Biochemist: The target is a DUF2384 domain-containing protein from Pseudomonadota: MSDAEVYGLIVPRRTLAHRVANGQPLSKEESDKAIRVARIIAYAEVVFGEPERAWRWLRKAKRQFEGISPIEMLATETGARLVEELIAQIDDGIAA

The starting nanobody, numbered sequentially, is: EVQLVESGGGLVQAGGSLRLSCVASGITISDDYMAWYRQPPGNERDWVATIEGDSAFYADSVKGRFTVSRDNAKNTLYLQMNSLEPEDTATYYCWDIDDNIWGQGTLVTVSS

Folding the sequences together gives this model.
């Protein structure tokens, strides 16, 4: 995964669409979270085949998340794990 | 509460056509990432077609012969299958990938 993919896959509040470059220093904990979030987004892109399809899925509220979208779920470690598990289940269905 | 129900399968002669339906209940599928898969007798499940929004994608073996579409007013996904061949014989499943829900399947048999 390239540096560009890491930066392009994070959806920061106001600046995602403008290619949030490395303009803000992050704490160690914030950096670890950003890496985890980027990995989950990249995984979705692989599974859905295209970034546009992955992002549509990531932004859409899910019934199993009680109306919260996967991208919103990534705000917590527990939510990120649940999103990753769902992507893995989808991946298993496609591979079958 | 949430389910997908396929219908429209049956016995058809080679060269014929069928239209499969997948009716969703308990959810709205209008924007969902939806797919058709099929399982030939004694074989693994194969991808047939996928639809998301206005974009549709097809396996090479069915390209040009099958068309996936949906009717949002009826909350229904369709697979139009033309120029059917004996190799198309399979149980056809619809899958809502967003919510990870599979239908029960509908059997299509193509005789020569």
């Amino acid at each position: 995964m390239s540096d560009a993919e890491v930066y392009g896959l994070i959806v920061p509040r106001r600046t995602l669409a403008h290619r949030v470059a490395n303009g803000q220093p992050l704490s160690k904990e914030e950096s670890d979270k950003a890496i985890r979030v980027a990995r989950i987004i990249a995984y979705a892109e692989v599974v859905f085949g295209e970034p546009e399809r992955a992002w549509r899925w990531l932004r859409k509220a899910k019934r199993q998340f009680e109306g919260i979208s996967p991208i919103e779920m990534l705000a917590t470690e527990t939510g990120a794990r649940l999103v990753e598990e769902l992507i893995a289940q989808i991946d298993d269905g496609i591979a079958a | 509460e949430v389910q997908l129900v396929e219908s429209g399968g049956g016995l058809v002669q080679a060269g014929g056509s069928l239209r499969l339906s997948c009716v969703a209940s308990g959810i709205t599928i209008s924007d969902d990432y939806m797919a058709w898969y099929r399982q030939p007798p004694g074989n693994e499940r194969d991808w047939v077609a996928t639809i998301e929004g206005d974009s549709a994608f097809y396996a090479d073996s069915v390209k040009g012969r099958f068309t996936v579409s949906r009717d949002n007013a009826k909350n229904t996904l369709y697979l139009q299958m033309n120029s059917l061949e004996p190799e198309d014989t399979a149980t056809y499943y619809c899958w809502d990938i967003d919510d990870n829900i599979w239908g029960q399947g509908t059997l299509v048999t193509v005789s020569s």

Structural biologist: All structures and binding outcomes here are computed predictions, not assay results.

Biochemist: Does p.Asp99Tyr, in the binder's CDR3, improve or worsen binding?

Structural biologist: It worsens predicted binding, so the start remains the incumbent. Neither design is placed reliably on the target, so contacts can't say why.

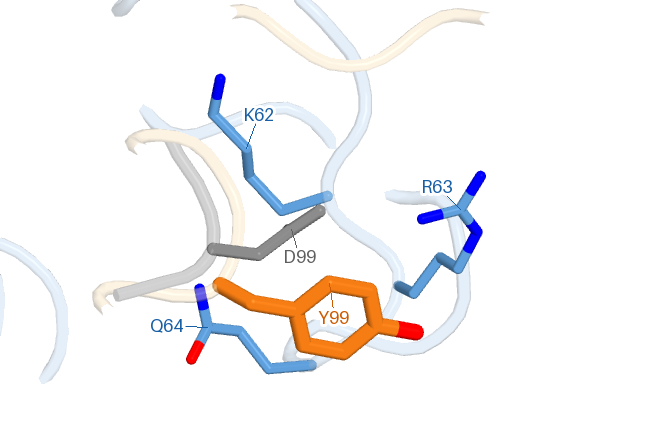
Mutation p.Asp99Tyr, old side chain gray and new orange, with target Lys62, Arg63 and Gln64 in blue. The close-ups each come from a single predicted structure, whose polar contacts are dashed; the description keeps to bonds found in a majority of the models.

Biochemist: Do p.Asp99Ser and p.Asn100Gly make the binder stickier?

Structural biologist: No, it is modelled as less sticky. This CDR3 variant also lacks a dependable pose to interpret.

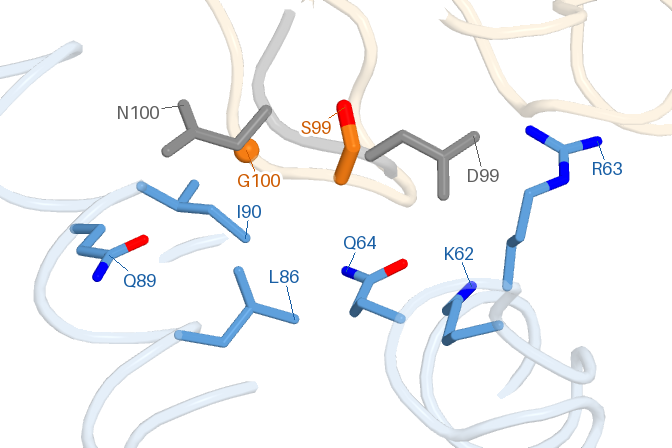
Mutations p.Asp99Ser and p.Asn100Gly, with target Arg63, Gln64 and Gln89.

Biochemist: Which way does affinity move with p.Ile27Glu, p.Phe57Asn and p.Trp95Ser, one in each CDR?

Structural biologist: Predicted affinity stays about level, and the binder's placement remains uncertain.

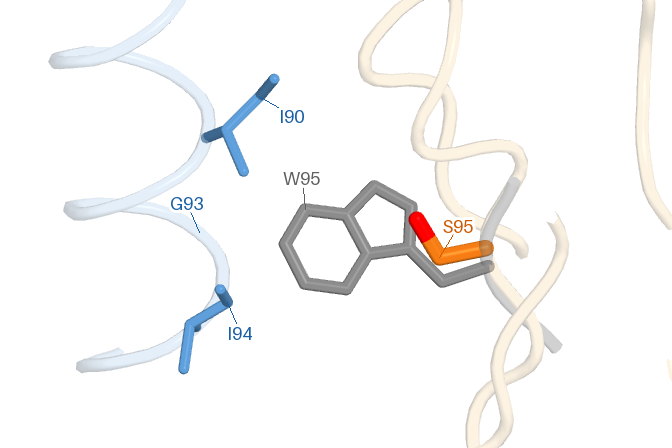
Mutation p.Trp95Ser, with target Ile90, Gly93 and Ile94.

Biochemist: Do p.Tyr33Val in CDR1 and p.Phe57Tyr in CDR2 help or hurt?

Structural biologist: Neither; they look neutral in the prediction, which still offers no trustworthy interface.

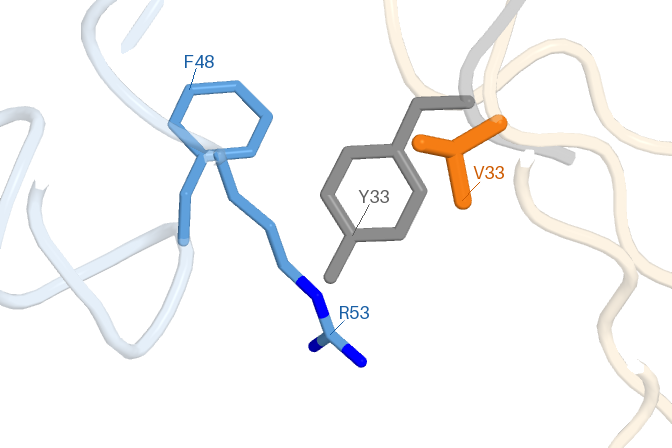
Mutation p.Tyr33Val, with target Phe48 and Arg53.

Biochemist: Does p.Phe57Asp alone make it stickier?

Structural biologist: Yes, far stickier by prediction, and it becomes the incumbent. The binder now has a credible pose, with its Asp57 forming a salt bridge to target Arg53. A small acidic side chain probably suits that charged neighbour better than a phenyl ring does.

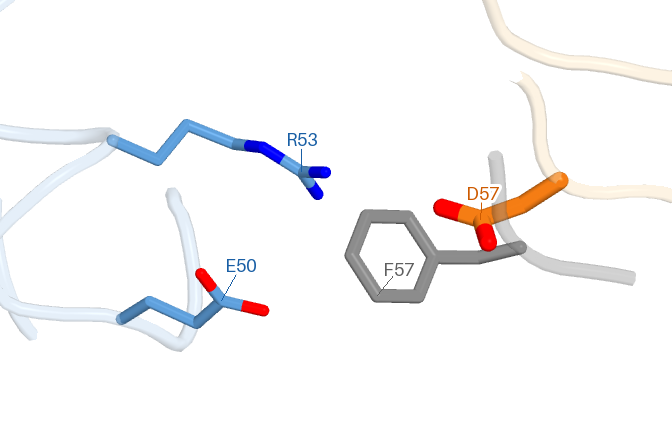
Mutation p.Phe57Asp, with target Glu50 and Arg53.

Biochemist: Where does affinity go with p.Asp32Ser, p.Tyr33Trp and p.Asp98Leu?

Structural biologist: Downward, in the model. Binder Asp32 and Asp98 both pair with target Lys60 in the incumbent, and Asp98 also with Lys62. The variant loses those bridges, while Trp33 gains target Ile94 and Leu98 rests against target Phe48 and Trp57. The added hydrophobic contact apparently doesn't repay the lost charge pairing.

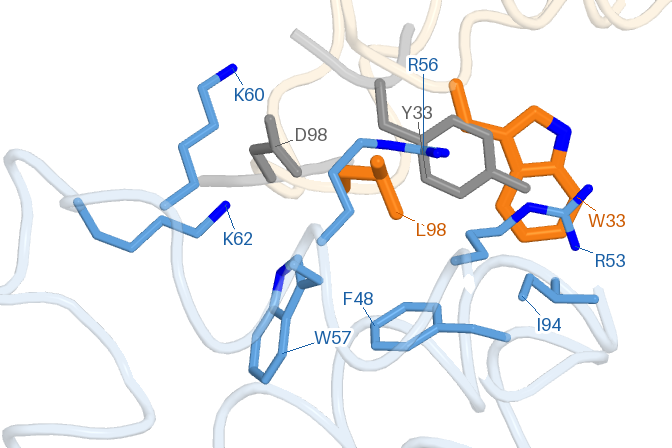
Mutations p.Asp98Leu and p.Tyr33Trp, with target Phe48, Trp57, Lys60 and Lys62.

Biochemist: Does p.Ser30Ile in CDR1 improve or worsen binding?

Structural biologist: Neither, as computed, so the incumbent stays. Both side chains only graze target Lys60, which may explain the indifference.

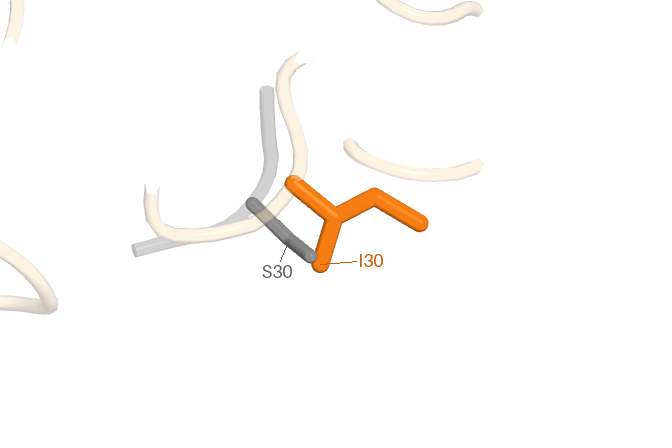
Mutation p.Ser30Ile, with no target residue near enough to draw.

Biochemist: Is it stickier with p.Thr28Asp, p.Glu52Phe and p.Asp54Gly?

Structural biologist: Yes, it is predicted to be, and all three carry forward. In CDR2, Glu52's salt bridges to target Arg53 and Arg56 give way to Phe52 lying against Arg53; aromatic rings often sit well on arginine. Binder Tyr33 also gains contact with target Arg56. Positions 28 and 54 make no lasting contact, but no mutation can be credited alone.

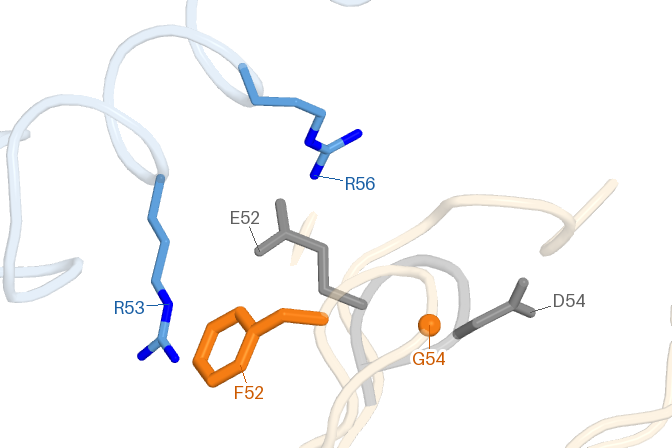
Mutations p.Glu52Phe and p.Asp54Gly, with target Arg53 and Arg56.

Biochemist: Which direction does affinity take with p.Asp57Gly?

Structural biologist: Sharply downward, by prediction. The bridge to target Arg53 disappears, and binder Asp99 loses contacts with target Arg63 and Gln64. Removing the polar side chain may unsettle the interface beyond CDR2.

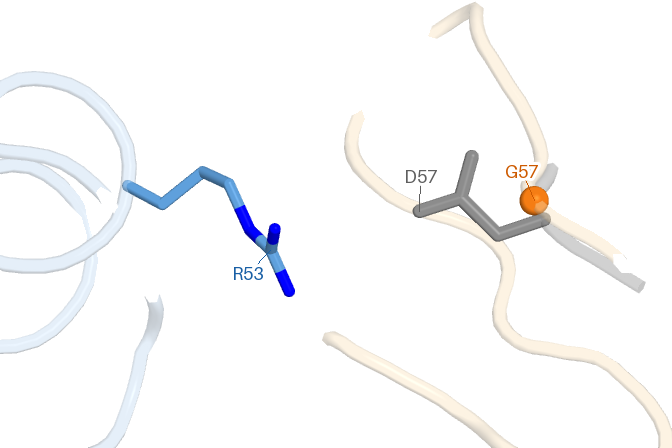
Mutation p.Asp57Gly, with target Arg53.

Biochemist: Do p.Ala56Ile and p.Asp57Asn improve or worsen binding?

Structural biologist: They improve predicted binding, giving a new incumbent. Ile56 has no steady partner and Asn57 only brushes target Arg53, so the contacts don't explain the gain. The salt bridge is evidently dispensable here; a small polar side chain may be enough.

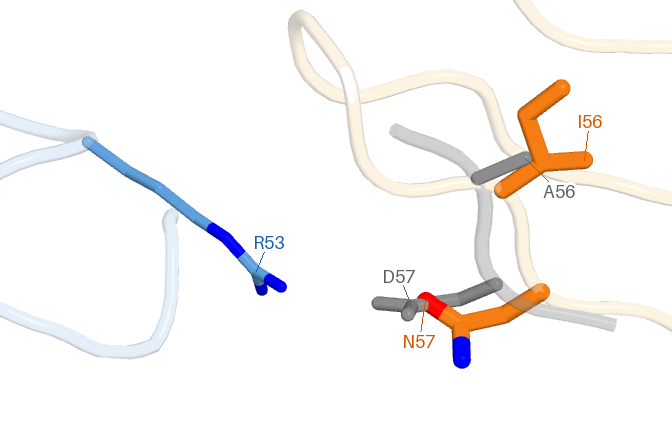
Mutations p.Asp57Asn and p.Ala56Ile, with target Arg53.

Biochemist: Does p.Asp98Phe in CDR3 make it stickier?

Structural biologist: No, far less sticky in the model. The ring contacts target Phe48, Arg53, Arg56 and Trp57, but the salt bridge to Lys62 goes, and CDR1 loses contacts with target Lys60 and Arg63. This single mutation suggests the site prefers a compact acid to hydrophobic bulk.

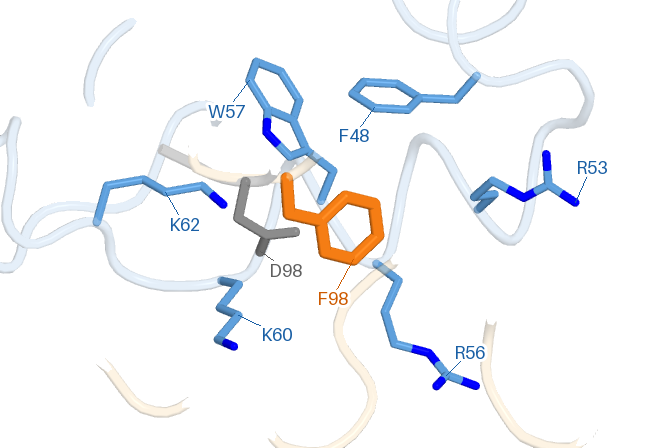
Mutation p.Asp98Phe, with target Phe48, Trp57 and Lys62.

Biochemist: How does affinity move with p.Asp31Arg, p.Tyr33Trp and p.Trp95Tyr?

Structural biologist: Computed affinity falls steeply, and the pose becomes unreliable. In the incumbent, Asp31 makes a backbone hydrogen bond to target Lys60, Tyr33 nestles against target Phe48, Arg53 and Arg56, and Trp95 covers target Ile90, Gly93 and Ile94. Resized rings or positive charge near a lysine could each be responsible.

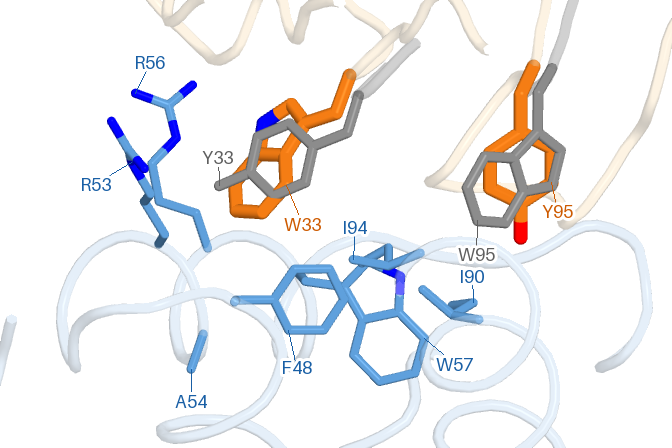
Mutations p.Tyr33Trp and p.Trp95Tyr, with target Phe48, Arg53, Ile90 and Ile94.

Biochemist: Do p.Ile27Asp and p.Phe52Asp help or hurt?

Structural biologist: They hurt predicted binding badly. Ile27 and Phe52 lean on target Arg63 and Arg53 respectively, and the aspartates form salt bridges to those arginines, plus Arg56. However, hydrogen bonds from binder Ser30 and Tyr33 vanish. Perhaps the new bridges don't cover the cost of stripping water from the charges.

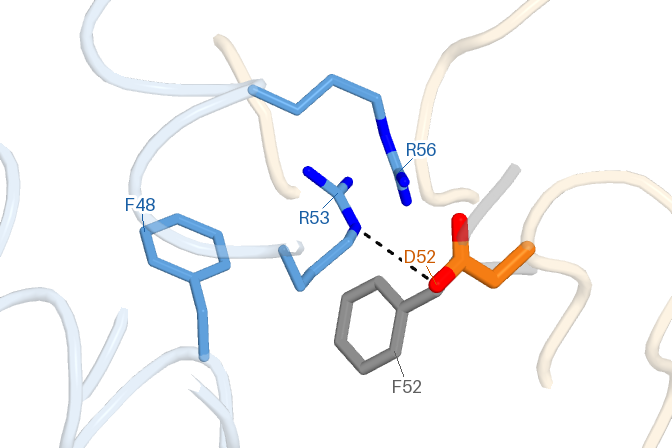
Mutation p.Phe52Asp, with target Phe48, Arg53 and Arg56.

Biochemist: Do p.Phe52Gly, p.Ser55Ile and p.Asp98Leu make it stickier?

Structural biologist: No, it is expected to be much less sticky, with no convincing placement. Ser55 only skims target Arg53, so losing Phe52's ring and Asp98's charge seems the likelier cause.

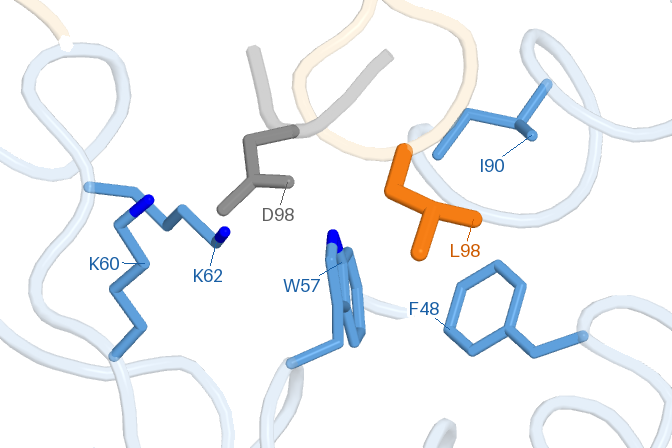
Mutation p.Asp98Leu, with target Trp57, Lys60 and Lys62.

Biochemist: Which way does affinity go with p.Ser30Arg, p.Asp32Met and p.Phe52Leu?

Structural biologist: Downward, as modelled. Leu52 still meets target Arg53, but target Lys60 loses its bridge to binder Asp32 and its backbone hydrogen bonds with positions 30 and 31. A new bridge from binder Asp98 seemingly can't replace that CDR1 grip.

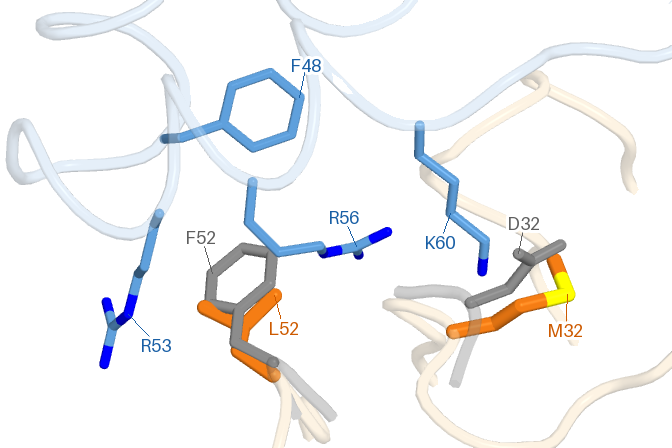
Mutations p.Phe52Leu and p.Asp32Met, with target Arg53, Arg56 and Lys60.

Biochemist: Do p.Ile97Met, p.Asp98Tyr and p.Asp99Asn improve or worsen binding?

Structural biologist: They greatly worsen predicted binding, leaving the pose uncertain. In the incumbent, Ile97 touches target Ile90, Asp98 pairs with target Lys62, and Asp99 hydrogen-bonds to the backbone of target Arg63 and Gln64. Removing both acids plausibly releases this basic loop.

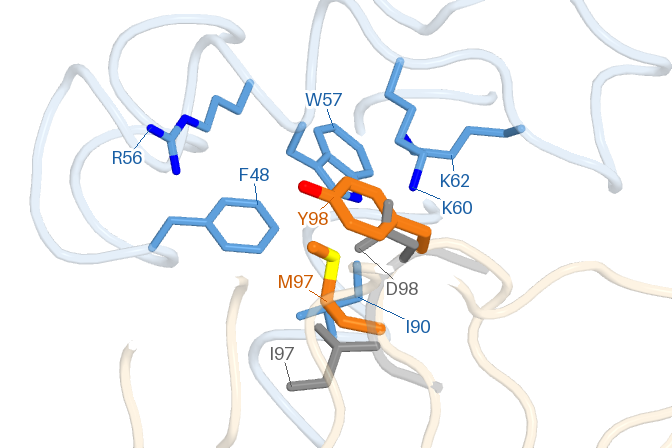
Mutations p.Asp98Tyr and p.Ile97Met laid onto the incumbent's pose, with target Trp57, Lys62 and Ile90.

Biochemist: Is it stickier with p.Phe52Trp, p.Asp99Glu and p.Asn100Trp?

Structural biologist: No, far less sticky by prediction, and it can't be placed reliably. All three side chains grow, and Asn100, which hydrogen-bonds to target Gln89, is replaced. Since charge is unchanged, poor fit is a reasonable suspicion.

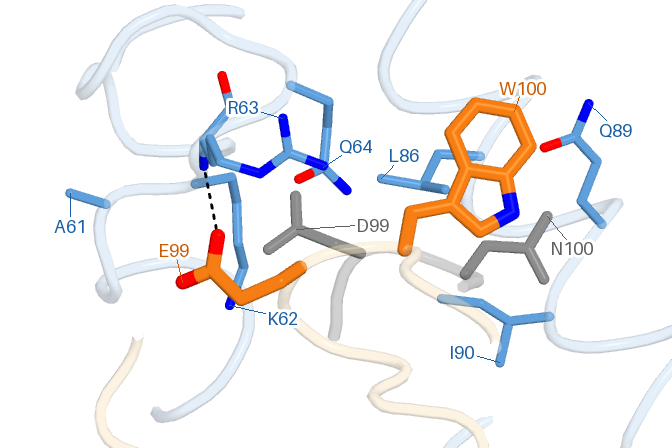
Mutations p.Asp99Glu and p.Asn100Trp, with target Arg63, Gln64 and Gln89.

Biochemist: Where does affinity move with p.Tyr33Val and p.Ile97Phe?

Structural biologist: Far downward, in the computation. The pose shifts: Phe97 extends from target Ile90 to Leu86, Gln89 and Ile94, while Val33 keeps target Phe48 but loses Arg53 and Arg56. Binder Gly26 and Ile27 let go of target Arg63. Extra packing on one side may come at the other's expense.

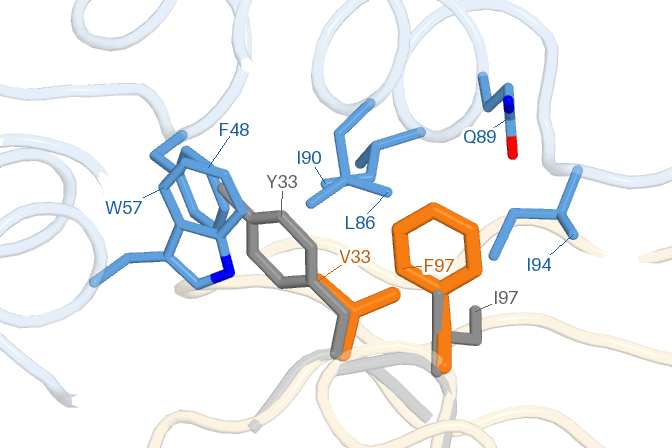
Mutations p.Tyr33Val and p.Ile97Phe, the old binder laid onto the new pose, with target Phe48, Leu86 and Ile90.

Biochemist: Do p.Gly26Asp and p.Asp31Glu help or hurt?

Structural biologist: Neither; predicted binding is similar, and the incumbent stays. Position 26 keeps its backbone hydrogen bond to target Arg63, while that of position 31 switches from target Lys60 to Arg56. Working through the backbone may make these positions tolerant of such swaps.

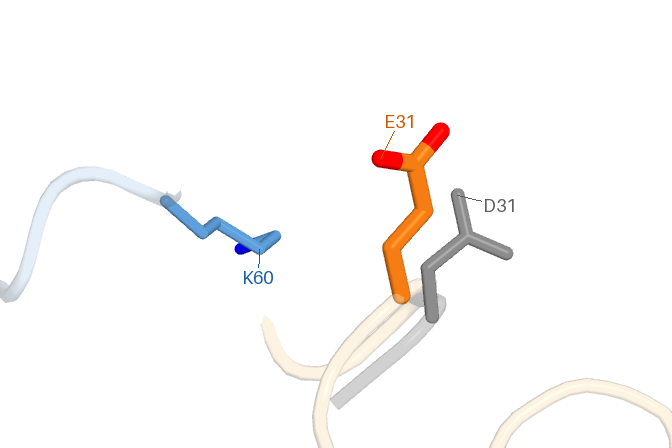
Mutation p.Asp31Glu, with target Lys60.

Biochemist: Which design comes out best overall?

Structural biologist: The one carrying p.Thr28Asp, p.Glu52Phe, p.Asp54Gly, p.Ala56Ile and p.Phe57Asn, which has a confidently modelled interface and far better predicted binding than the start: EVQLVESGGGLVQAGGSLRLSCVASGIDISDDYMAWYRQPPGNERDWVATIFGGSINYADSVKGRFTVSRDNAKNTLYLQMNSLEPEDTATYYCWDIDDNIWGQGTLVTVSS

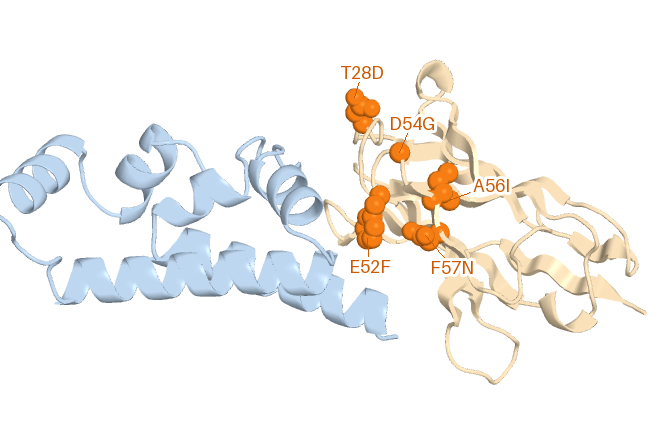
The final complex, target pale blue and binder pale orange, with side chains that differ from the start as orange spheres.

Biochemist: So what does this target want from a binder?

Structural biologist: The predictions favor short acids at binder positions 32, 98 and 99, facing the target loop from Lys60 to Gln64, with the cleanest evidence for Asp98. On the target's helices, they favor aromatic Tyr33 against Phe48, Arg53 and Arg56, Phe52 against Arg53, hydrophobic Trp95 and Ile97 around Ile90, and polar Asn100 beside Gln89. They also favor keeping binder Ile27 against target Arg63, and a small polar residue at binder position 57. Most of these preferences are inferred from combined mutations.

They disfavor glycine at binder position 57, hydrophobic replacements for the loop-facing acids, and extra bulk from 97 to 100. More salt bridges or more packing need not improve predicted binding, especially when CDR1's hold on the target loop weakens in exchange.